# Side-chain replacements in a nanobody against a bacterial ferredoxin family protein

The target is a bacterial ferredoxin family protein.

Target sequence: MKEWRGIPREEIDWCPTIDVEKCSGCRACVEFCPNDVLDFDEAAGKARVKNPFNCVVECRACAKLCPVDAIDFPDEKKFTSFIKEKLARKGEK

Starting nanobody, numbered sequentially along the chain: QLQLVESGGGLVQAGGSMRLSCAASRNIINASVGWHRQAPGKQRELVAKIMGEYTKYADSVKGRFTISRDNTKNTVYLQMNSLKVEDTAVYYCAARDLKYSSDYWGQGTQVTVSS

A model of the two together, with the target as the first chain:
């Protein structure tokens, strides 16, 4: 099982989100990501998340690449708080 | 901000099938959506989860239950086959908006499996 800082990866909700209204269907993010996180939904003509837990925690590279700014990631402060809580509970065991 | 309404529950004979629906008040393409259940006197447990194309099931329901999503209808389904008496519970739909890390819960729908 993959872990990040001692937390099972599947417990960490870090992955891109796609604003389908903004997405132009250019496929740049799908072709860029080396971790097979995204694929292309041919029926919708838009990028979609395929393997969310393959995303490197705290990576935002595909958002920086997107020419229409259709890709977002979790809020940094909320994510930090979530991780602190997970680490505190793990330490209590 | 996000409302979830479960439907499709009821009484079913053991060995039977039932499909639950969870209708969302807005699109859920960027949400992690799951079904949880709570039997009388027991703690609530995750039954199935869908996040993008990723699905996960509790060991007790693997091979019998299937979670799926129709983003055009903002709806998540739980197809329950080969139902057992121990599947009797209130089934809750829950969603986490992945961008804002916000959790939302439905009111629940009763599933009763009789022998």

All structures and binding effects described here are predicted by computation, and none has been measured.

## The CDR2 loop

Step 1 puts tyrosine in place of the binder's Gly52 and tryptophan in place of its Glu53. The resulting complex is predicted to be tighter than that of the starting design. Gly52 only grazes target Val49, whereas tyrosine lies against target Val49 and Pro52 and hydrogen-bonds to the backbone of target Pro16. Position 53 trades a salt bridge with target Arg48 for packing against target Lys50, and binder Met51 loses contact with target Asp13. Filling the space beside a glycine plausibly helps, but this step cannot divide the credit between the replacements. Both are carried forward in the current lead.

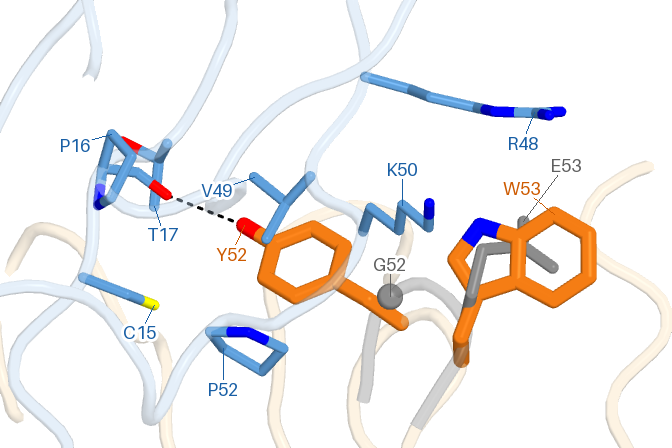
Tyrosine in place of Gly52 and tryptophan in place of Glu53 near target Pro16, Arg48, Val49, Lys50 and Pro52, with old side chains gray, new ones orange and target residues blue. In every panel, a dashed line is a polar contact in that particular model; the discussion ignores those that don't recur across predictions.

## CDR3 and the neighboring CDR1 contact

Step 2 tries phenylalanine in place of the binder's Tyr100. The predicted effect on binding is essentially nil. Both residues hydrogen-bond to target Lys78 through their own backbone, an interaction that has no need of the tyrosine hydroxyl. The current lead keeps Tyr100.

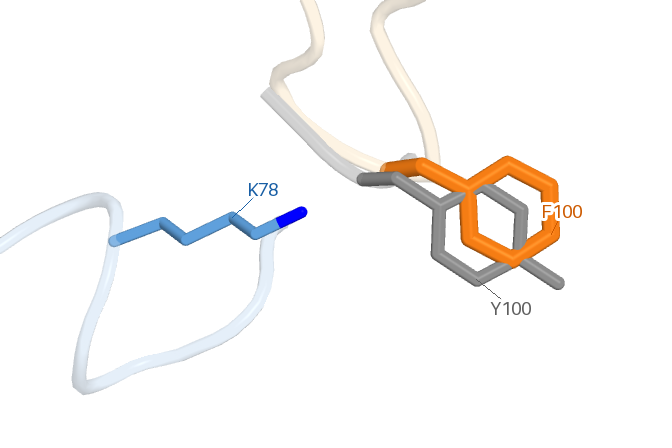
Phenylalanine in place of Tyr100, beside target Lys78.

Step 3 combines histidine in place of the binder's Asn30, in CDR1, with tyrosine in place of its Lys99, in CDR3. In the prediction, this pair seems highly unfavorable to binding. In the current lead, Asn30 rests on target Thr17 and hydrogen-bonds to the backbone of target Ile18, while Lys99 lies along target Asp72 and forms a salt bridge with it. The variant cannot be placed reliably on the target, so its contacts are unknown, and either replacement could be responsible. Neither is kept.

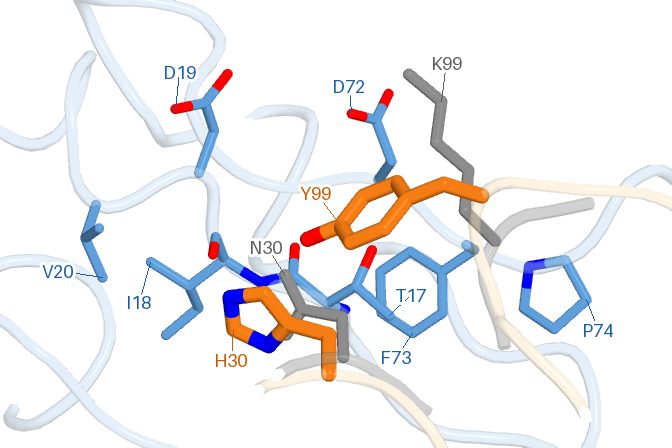
Histidine in place of Asn30 and tyrosine in place of Lys99, overlaid on the earlier design's position near target Thr17, Ile18 and Asp72.

Step 4 takes tyrosine in place of the binder's Lys99 alone. If it is introduced, the computed verdict is severe impairment of binding. Again no dependable arrangement of the complex emerges. Tyrosine removes the positive charge that pairs with target Asp72, and its rigid ring may also fit poorly where a flexible chain lay. This replacement is enough to cause a loss like that of step 3, leaving the effect of His30 unresolved. Lys99 stays.

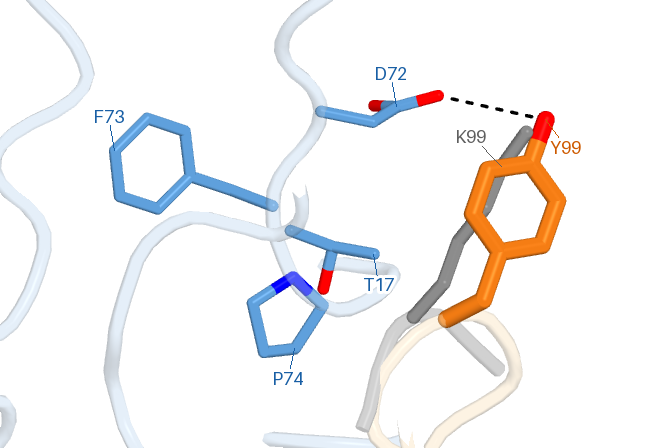
Tyrosine in place of Lys99, with target Thr17, Asp72, Phe73 and Pro74.

Step 5 introduces glutamine in place of the binder's Lys99, which is expected to lower binding. Glutamine still lies against target Asp72, but offers a neutral hydrogen bond where lysine makes a salt bridge. A hydrogen bond from binder Ser102 to target Lys78 also disappears. Polarity without charge appears to be an incomplete substitute, and the current lead is unchanged.

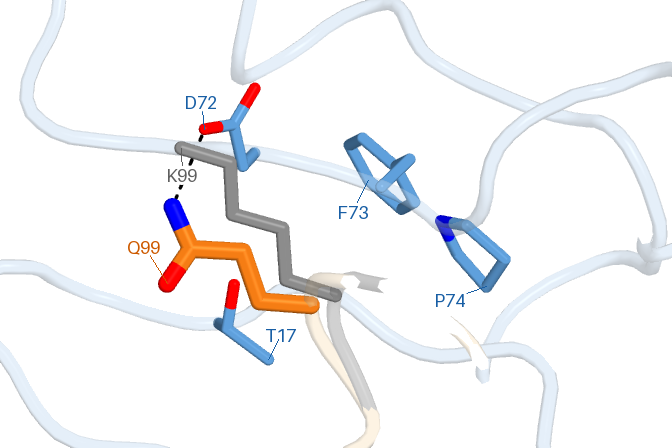
Glutamine in place of Lys99, near target Thr17 and Asp72.

Step 6 puts asparagine in place of the binder's Lys99. The modelled complex is likely looser than with the current lead. The shorter amide touches target Thr17 and Asp72, and binder Met51 regains contact with target Asp13, but the salt bridge is gone. Since tyrosine, glutamine and asparagine all fall short, the missing positive charge is the simplest shared explanation. Lys99 is retained.

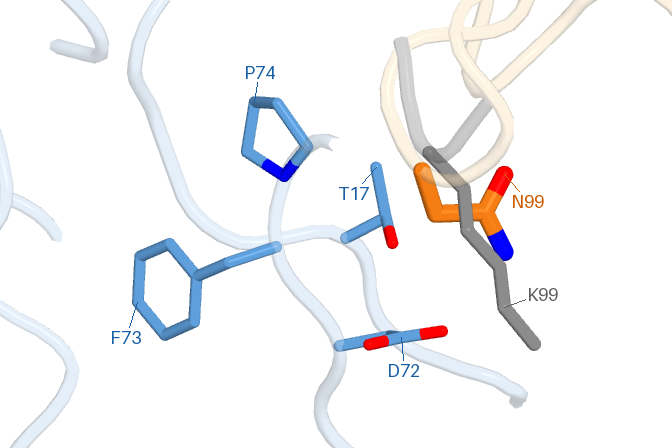
Asparagine in place of Lys99, near target Thr17 and Asp72.

## The loops around target residues 13 to 18

Step 7 tries phenylalanine in place of the binder's Tyr52. Predicted binding moves neither up nor down appreciably. The hydrogen bond to the backbone of target Pro16 goes with the hydroxyl, but the ring still covers target Val49 and Pro52 and now meets target Cys15. Binder Met51 also picks up target Asp13. The hydrogen bond therefore seems dispensable, or else is offset by the added packing. Tyr52 remains in the current lead.

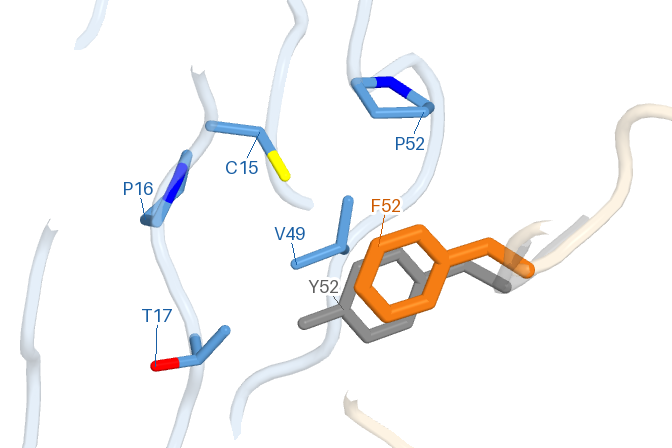
Phenylalanine in place of Tyr52, among target Cys15, Pro16, Val49 and Pro52.

Step 8 pairs valine in place of the binder's Asn30 with asparagine in place of its Lys99. Together they appear strongly unfavorable to computed binding. No trustworthy structure is available to show the new contacts. Asn99 alone gives a smaller loss in step 6, which suggests that valine adds harm of its own, at least in this combination. Its nonpolar side chain could not reproduce a hydrogen bond to the backbone of target Ile18. Both replacements are set aside.

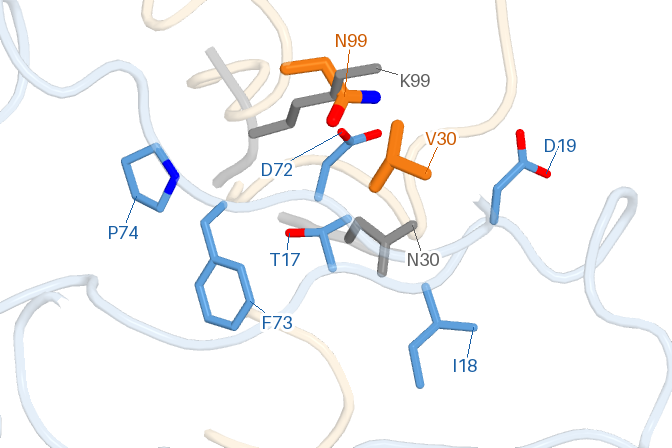
Valine in place of Asn30 and asparagine in place of Lys99, with target Thr17, Ile18 and Asp72.

Step 9 puts leucine in place of the binder's Tyr52, and the predicted verdict is a large impairment of binding. The variant's position on the target is too uncertain for contacts to be read. Leucine is hydrophobic, like the tolerated phenylalanine, but it is shorter and branched, so the surface at target Val49 and Pro52 may call for a flat ring. Tyr52 stays.

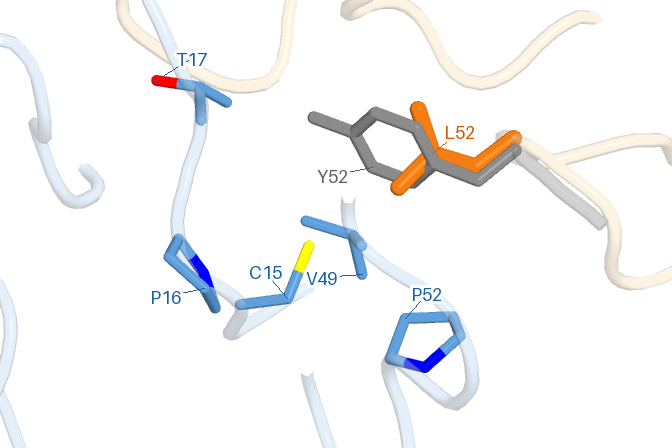
Leucine in place of Tyr52, with target Pro16, Val49 and Pro52.

Step 10 introduces histidine in place of the binder's Leu98, in CDR3, and is predicted to lower binding sharply. Leu98 sits against target Asp13, while the histidine variant yields no reliable complex for comparison. A polar ring might seem a reasonable neighbor for aspartate, but the site may depend more on leucine's shape and nonpolar surface. The current lead keeps Leu98.

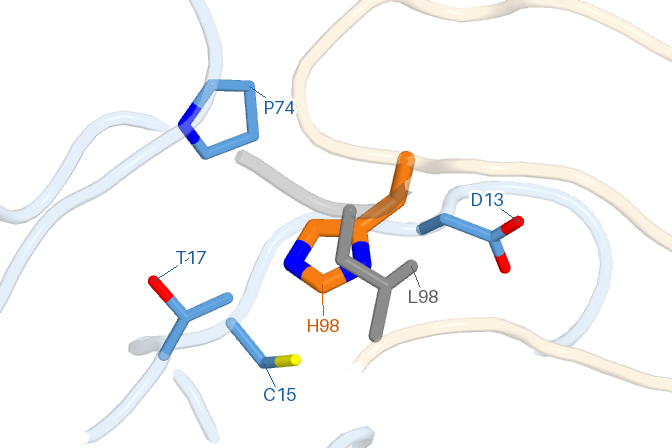
Histidine in place of Leu98, with target Asp13, Cys15, Thr17 and Pro74.

Step 11 puts methionine in place of the binder's Tyr52. This complex is expected to be far looser than with the current lead. Its geometry is unsettled, so any explanation rests on chemistry. Methionine has length and hydrophobicity, but its flexible chain probably cannot supply the broad face that a ring presents to target Val49 and Pro52. It is not adopted.

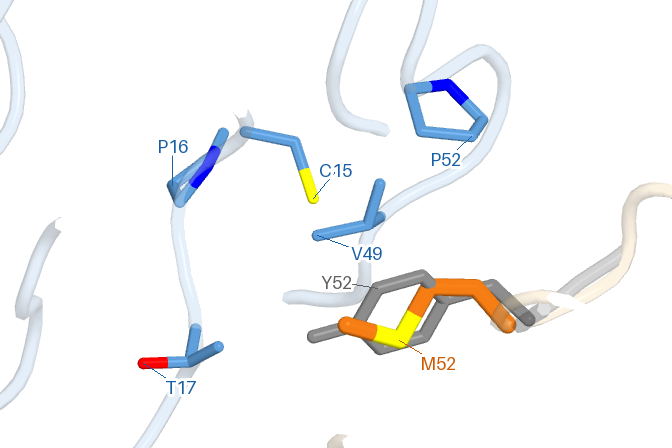
Methionine in place of Tyr52, with target Pro16, Val49 and Pro52.

Step 12 tries glutamine in place of the binder's Tyr52. The direction of predicted binding is downward. Glutamine keeps contact with target Val49 but gives up target Pro52 and the hydrogen bond to target Pro16. Farther away, binder Tyr100 and Ser102 lose their hydrogen bonds to target Lys78. The result again suggests a preference for an aromatic ring, although the contacts do not explain why glutamine costs less than leucine or methionine. Tyr52 is retained.

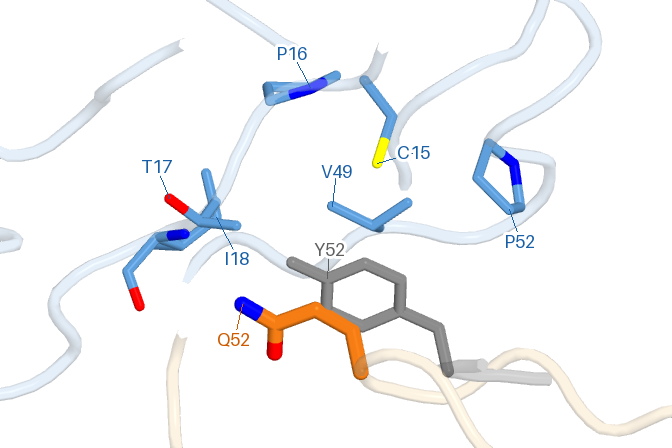
Glutamine in place of Tyr52, with target Pro16, Ile18, Val49 and Pro52.

## Contacts at target Lys78 and Asp13

Step 13 places aspartate in the position of the binder's Tyr100. It seems inconsequential for predicted binding. The backbone hydrogen bond to target Lys78 persists, and the new negative charge forms no salt bridge with that lysine. Such different side chains as tyrosine, phenylalanine and aspartate fare alike, so this position probably contributes through its main chain. The current lead is unchanged.

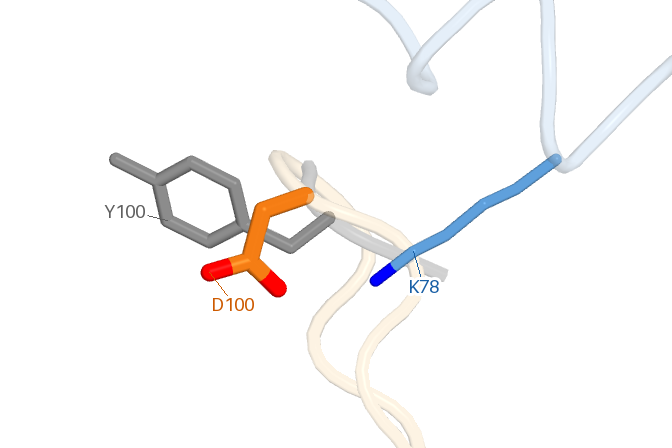
Aspartate in place of Tyr100, beside target Lys78.

Step 14 puts asparagine in place of the binder's Ser32, in CDR1. The computed verdict for binding is no real change. Serine only brushes target Asp13, whereas asparagine reaches it with a hydrogen bond. Meanwhile, binder Lys49 loses its salt bridge to the same aspartate, so gain and loss may cancel. Ser32 stays.

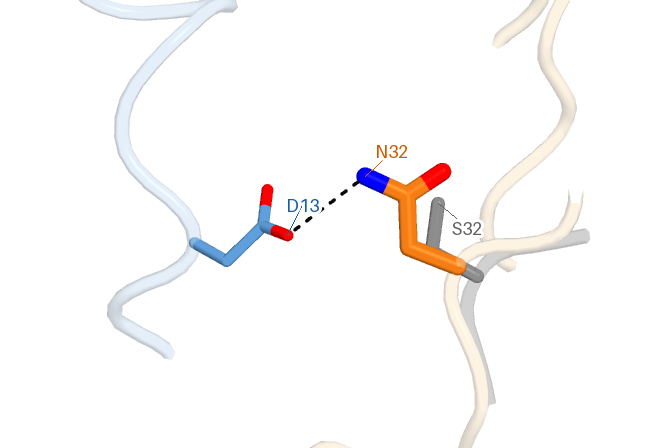
Asparagine in place of Ser32, beside target Asp13.

Step 15 introduces leucine in place of the binder's Ser101, in CDR3, and is predicted to raise binding greatly. Serine touches only target Lys78. Leucine keeps that contact and extends to target Pro74, in a loop, and Phe79, in the adjoining helix. The proline ring, the phenyl ring and the hydrocarbon stem of lysine offer a nonpolar patch, and covering it probably accounts for the gain. The improvement comes despite the loss of the salt bridge between binder Lys49 and target Asp13. Leu101 joins Tyr52 and Trp53 in the current lead.

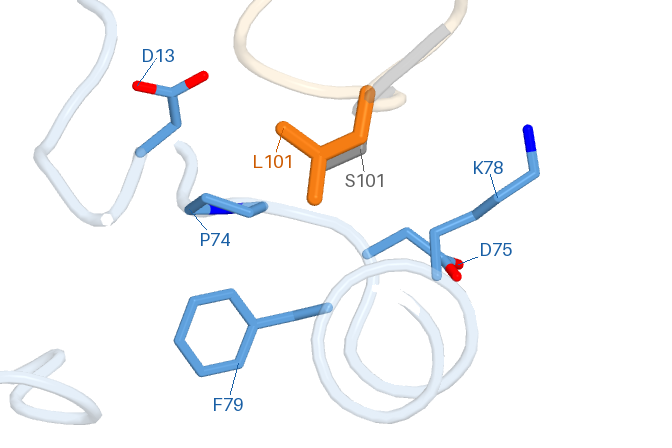
Leucine in place of Ser101, with target Asp13, Pro74, Asp75, Lys78 and Phe79.

## CDR2 and target residues 48 to 53

Step 16 puts glycine in place of the binder's Tyr54. The modelled complex is likely much looser than with the current lead. Tyr54 hydrogen-bonds to target Glu10 and leans on target Phe53, both in helices, while glycine makes no lasting contact. The effect spreads: binder Met51 leaves target Pro52 and Phe53, and binder Tyr52 leaves target Pro52. New contacts from binder Trp53, Leu98 and Tyr100 to target Pro52, Thr17 and Asp75, respectively, do not compensate. Tyr54 may thus help to seat its neighbors as well as touch the target, and it is kept.

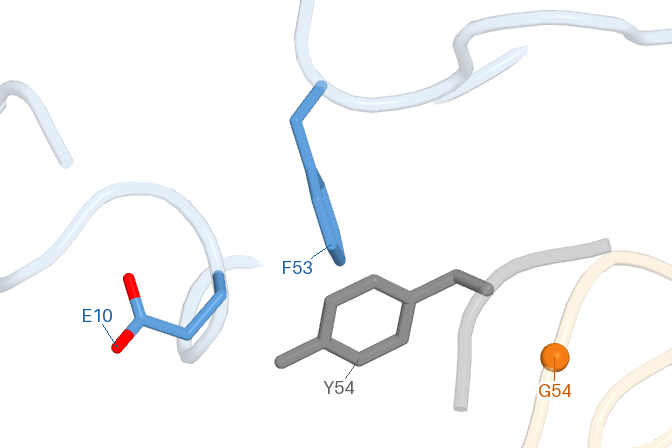
Glycine in place of Tyr54, with target Glu10 and Phe53.

Step 17 puts glutamate in place of the binder's Trp53, restoring the starting residue. The direction of predicted binding is upward. In the current lead, tryptophan lies against target Arg48 and Val49. Glutamate merely skims target Lys50, without recovering its original salt bridge to target Arg48, and binder Tyr54 loses its hydrogen bond to target Glu10. These contacts do not explain the gain. The result does suggest that Tyr52 was the useful replacement in step 1, although Leu101 has since changed the background. Glu53 is carried forward.

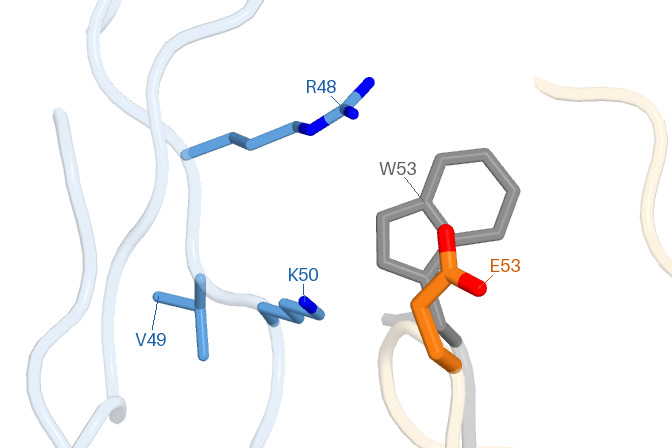
Glutamate in place of Trp53, with target Arg48, Val49 and Lys50.

## The whole interface

The best design overall comes from step 17. It differs from the start by tyrosine in place of Gly52 and leucine in place of Ser101. Its predicted binding is far better, and its interface is modelled with confidence.

Final sequence: QLQLVESGGGLVQAGGSMRLSCAASRNIINASVGWHRQAPGKQRELVAKIMYEYTKYADSVKGRFTISRDNTKNTVYLQMNSLKVEDTAVYYCAARDLKYLSDYWGQGTQVTVSS

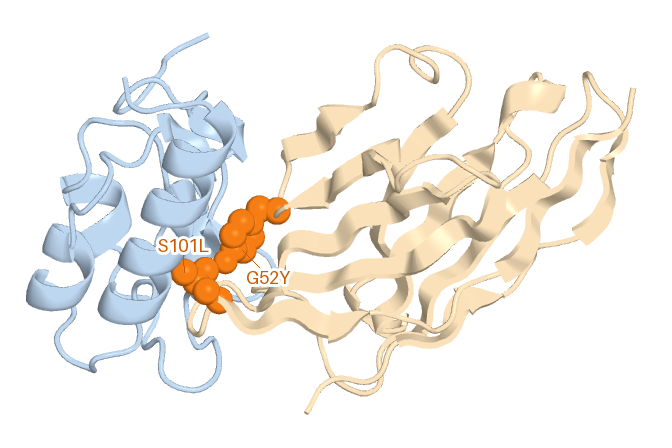
The final complex, with the target pale blue, the binder pale orange and the side chains that differ from the start as orange spheres.

In the binder's CDR2, the predictions favor an aromatic ring at position 52, either tyrosine or phenylalanine, against target Val49 and Pro52. They also favor keeping Tyr54 against target Glu10 and Phe53, with binder Met51 packed nearby. Neither tyrosine retains its hydrogen bond to the target in the final model, which suggests that the rings matter most. At position 53, glutamate is preferred to tryptophan despite touching the target less.

In CDR3, the predictions favor nonpolar Leu98 against target Asp13, positively charged Lys99 opposite target Asp72, and hydrophobic Leu101 on the patch formed by target Pro74, Lys78 and Phe79. Position 100 bonds through its backbone and accepts every side chain tried. Binder Arg96 pairs with target Asp13 and touches target Phe82, and binder Ser102 hydrogen-bonds to target Lys78, though neither is tested by replacement. In CDR1, the hydrogen-bonding Asn30 seems worth keeping, on the evidence of paired replacements only.

The changes to avoid, according to these predictions, are neutral residues at binder position 99, nonaromatic residues at 52, histidine at 98 and removal of the side chain at 54.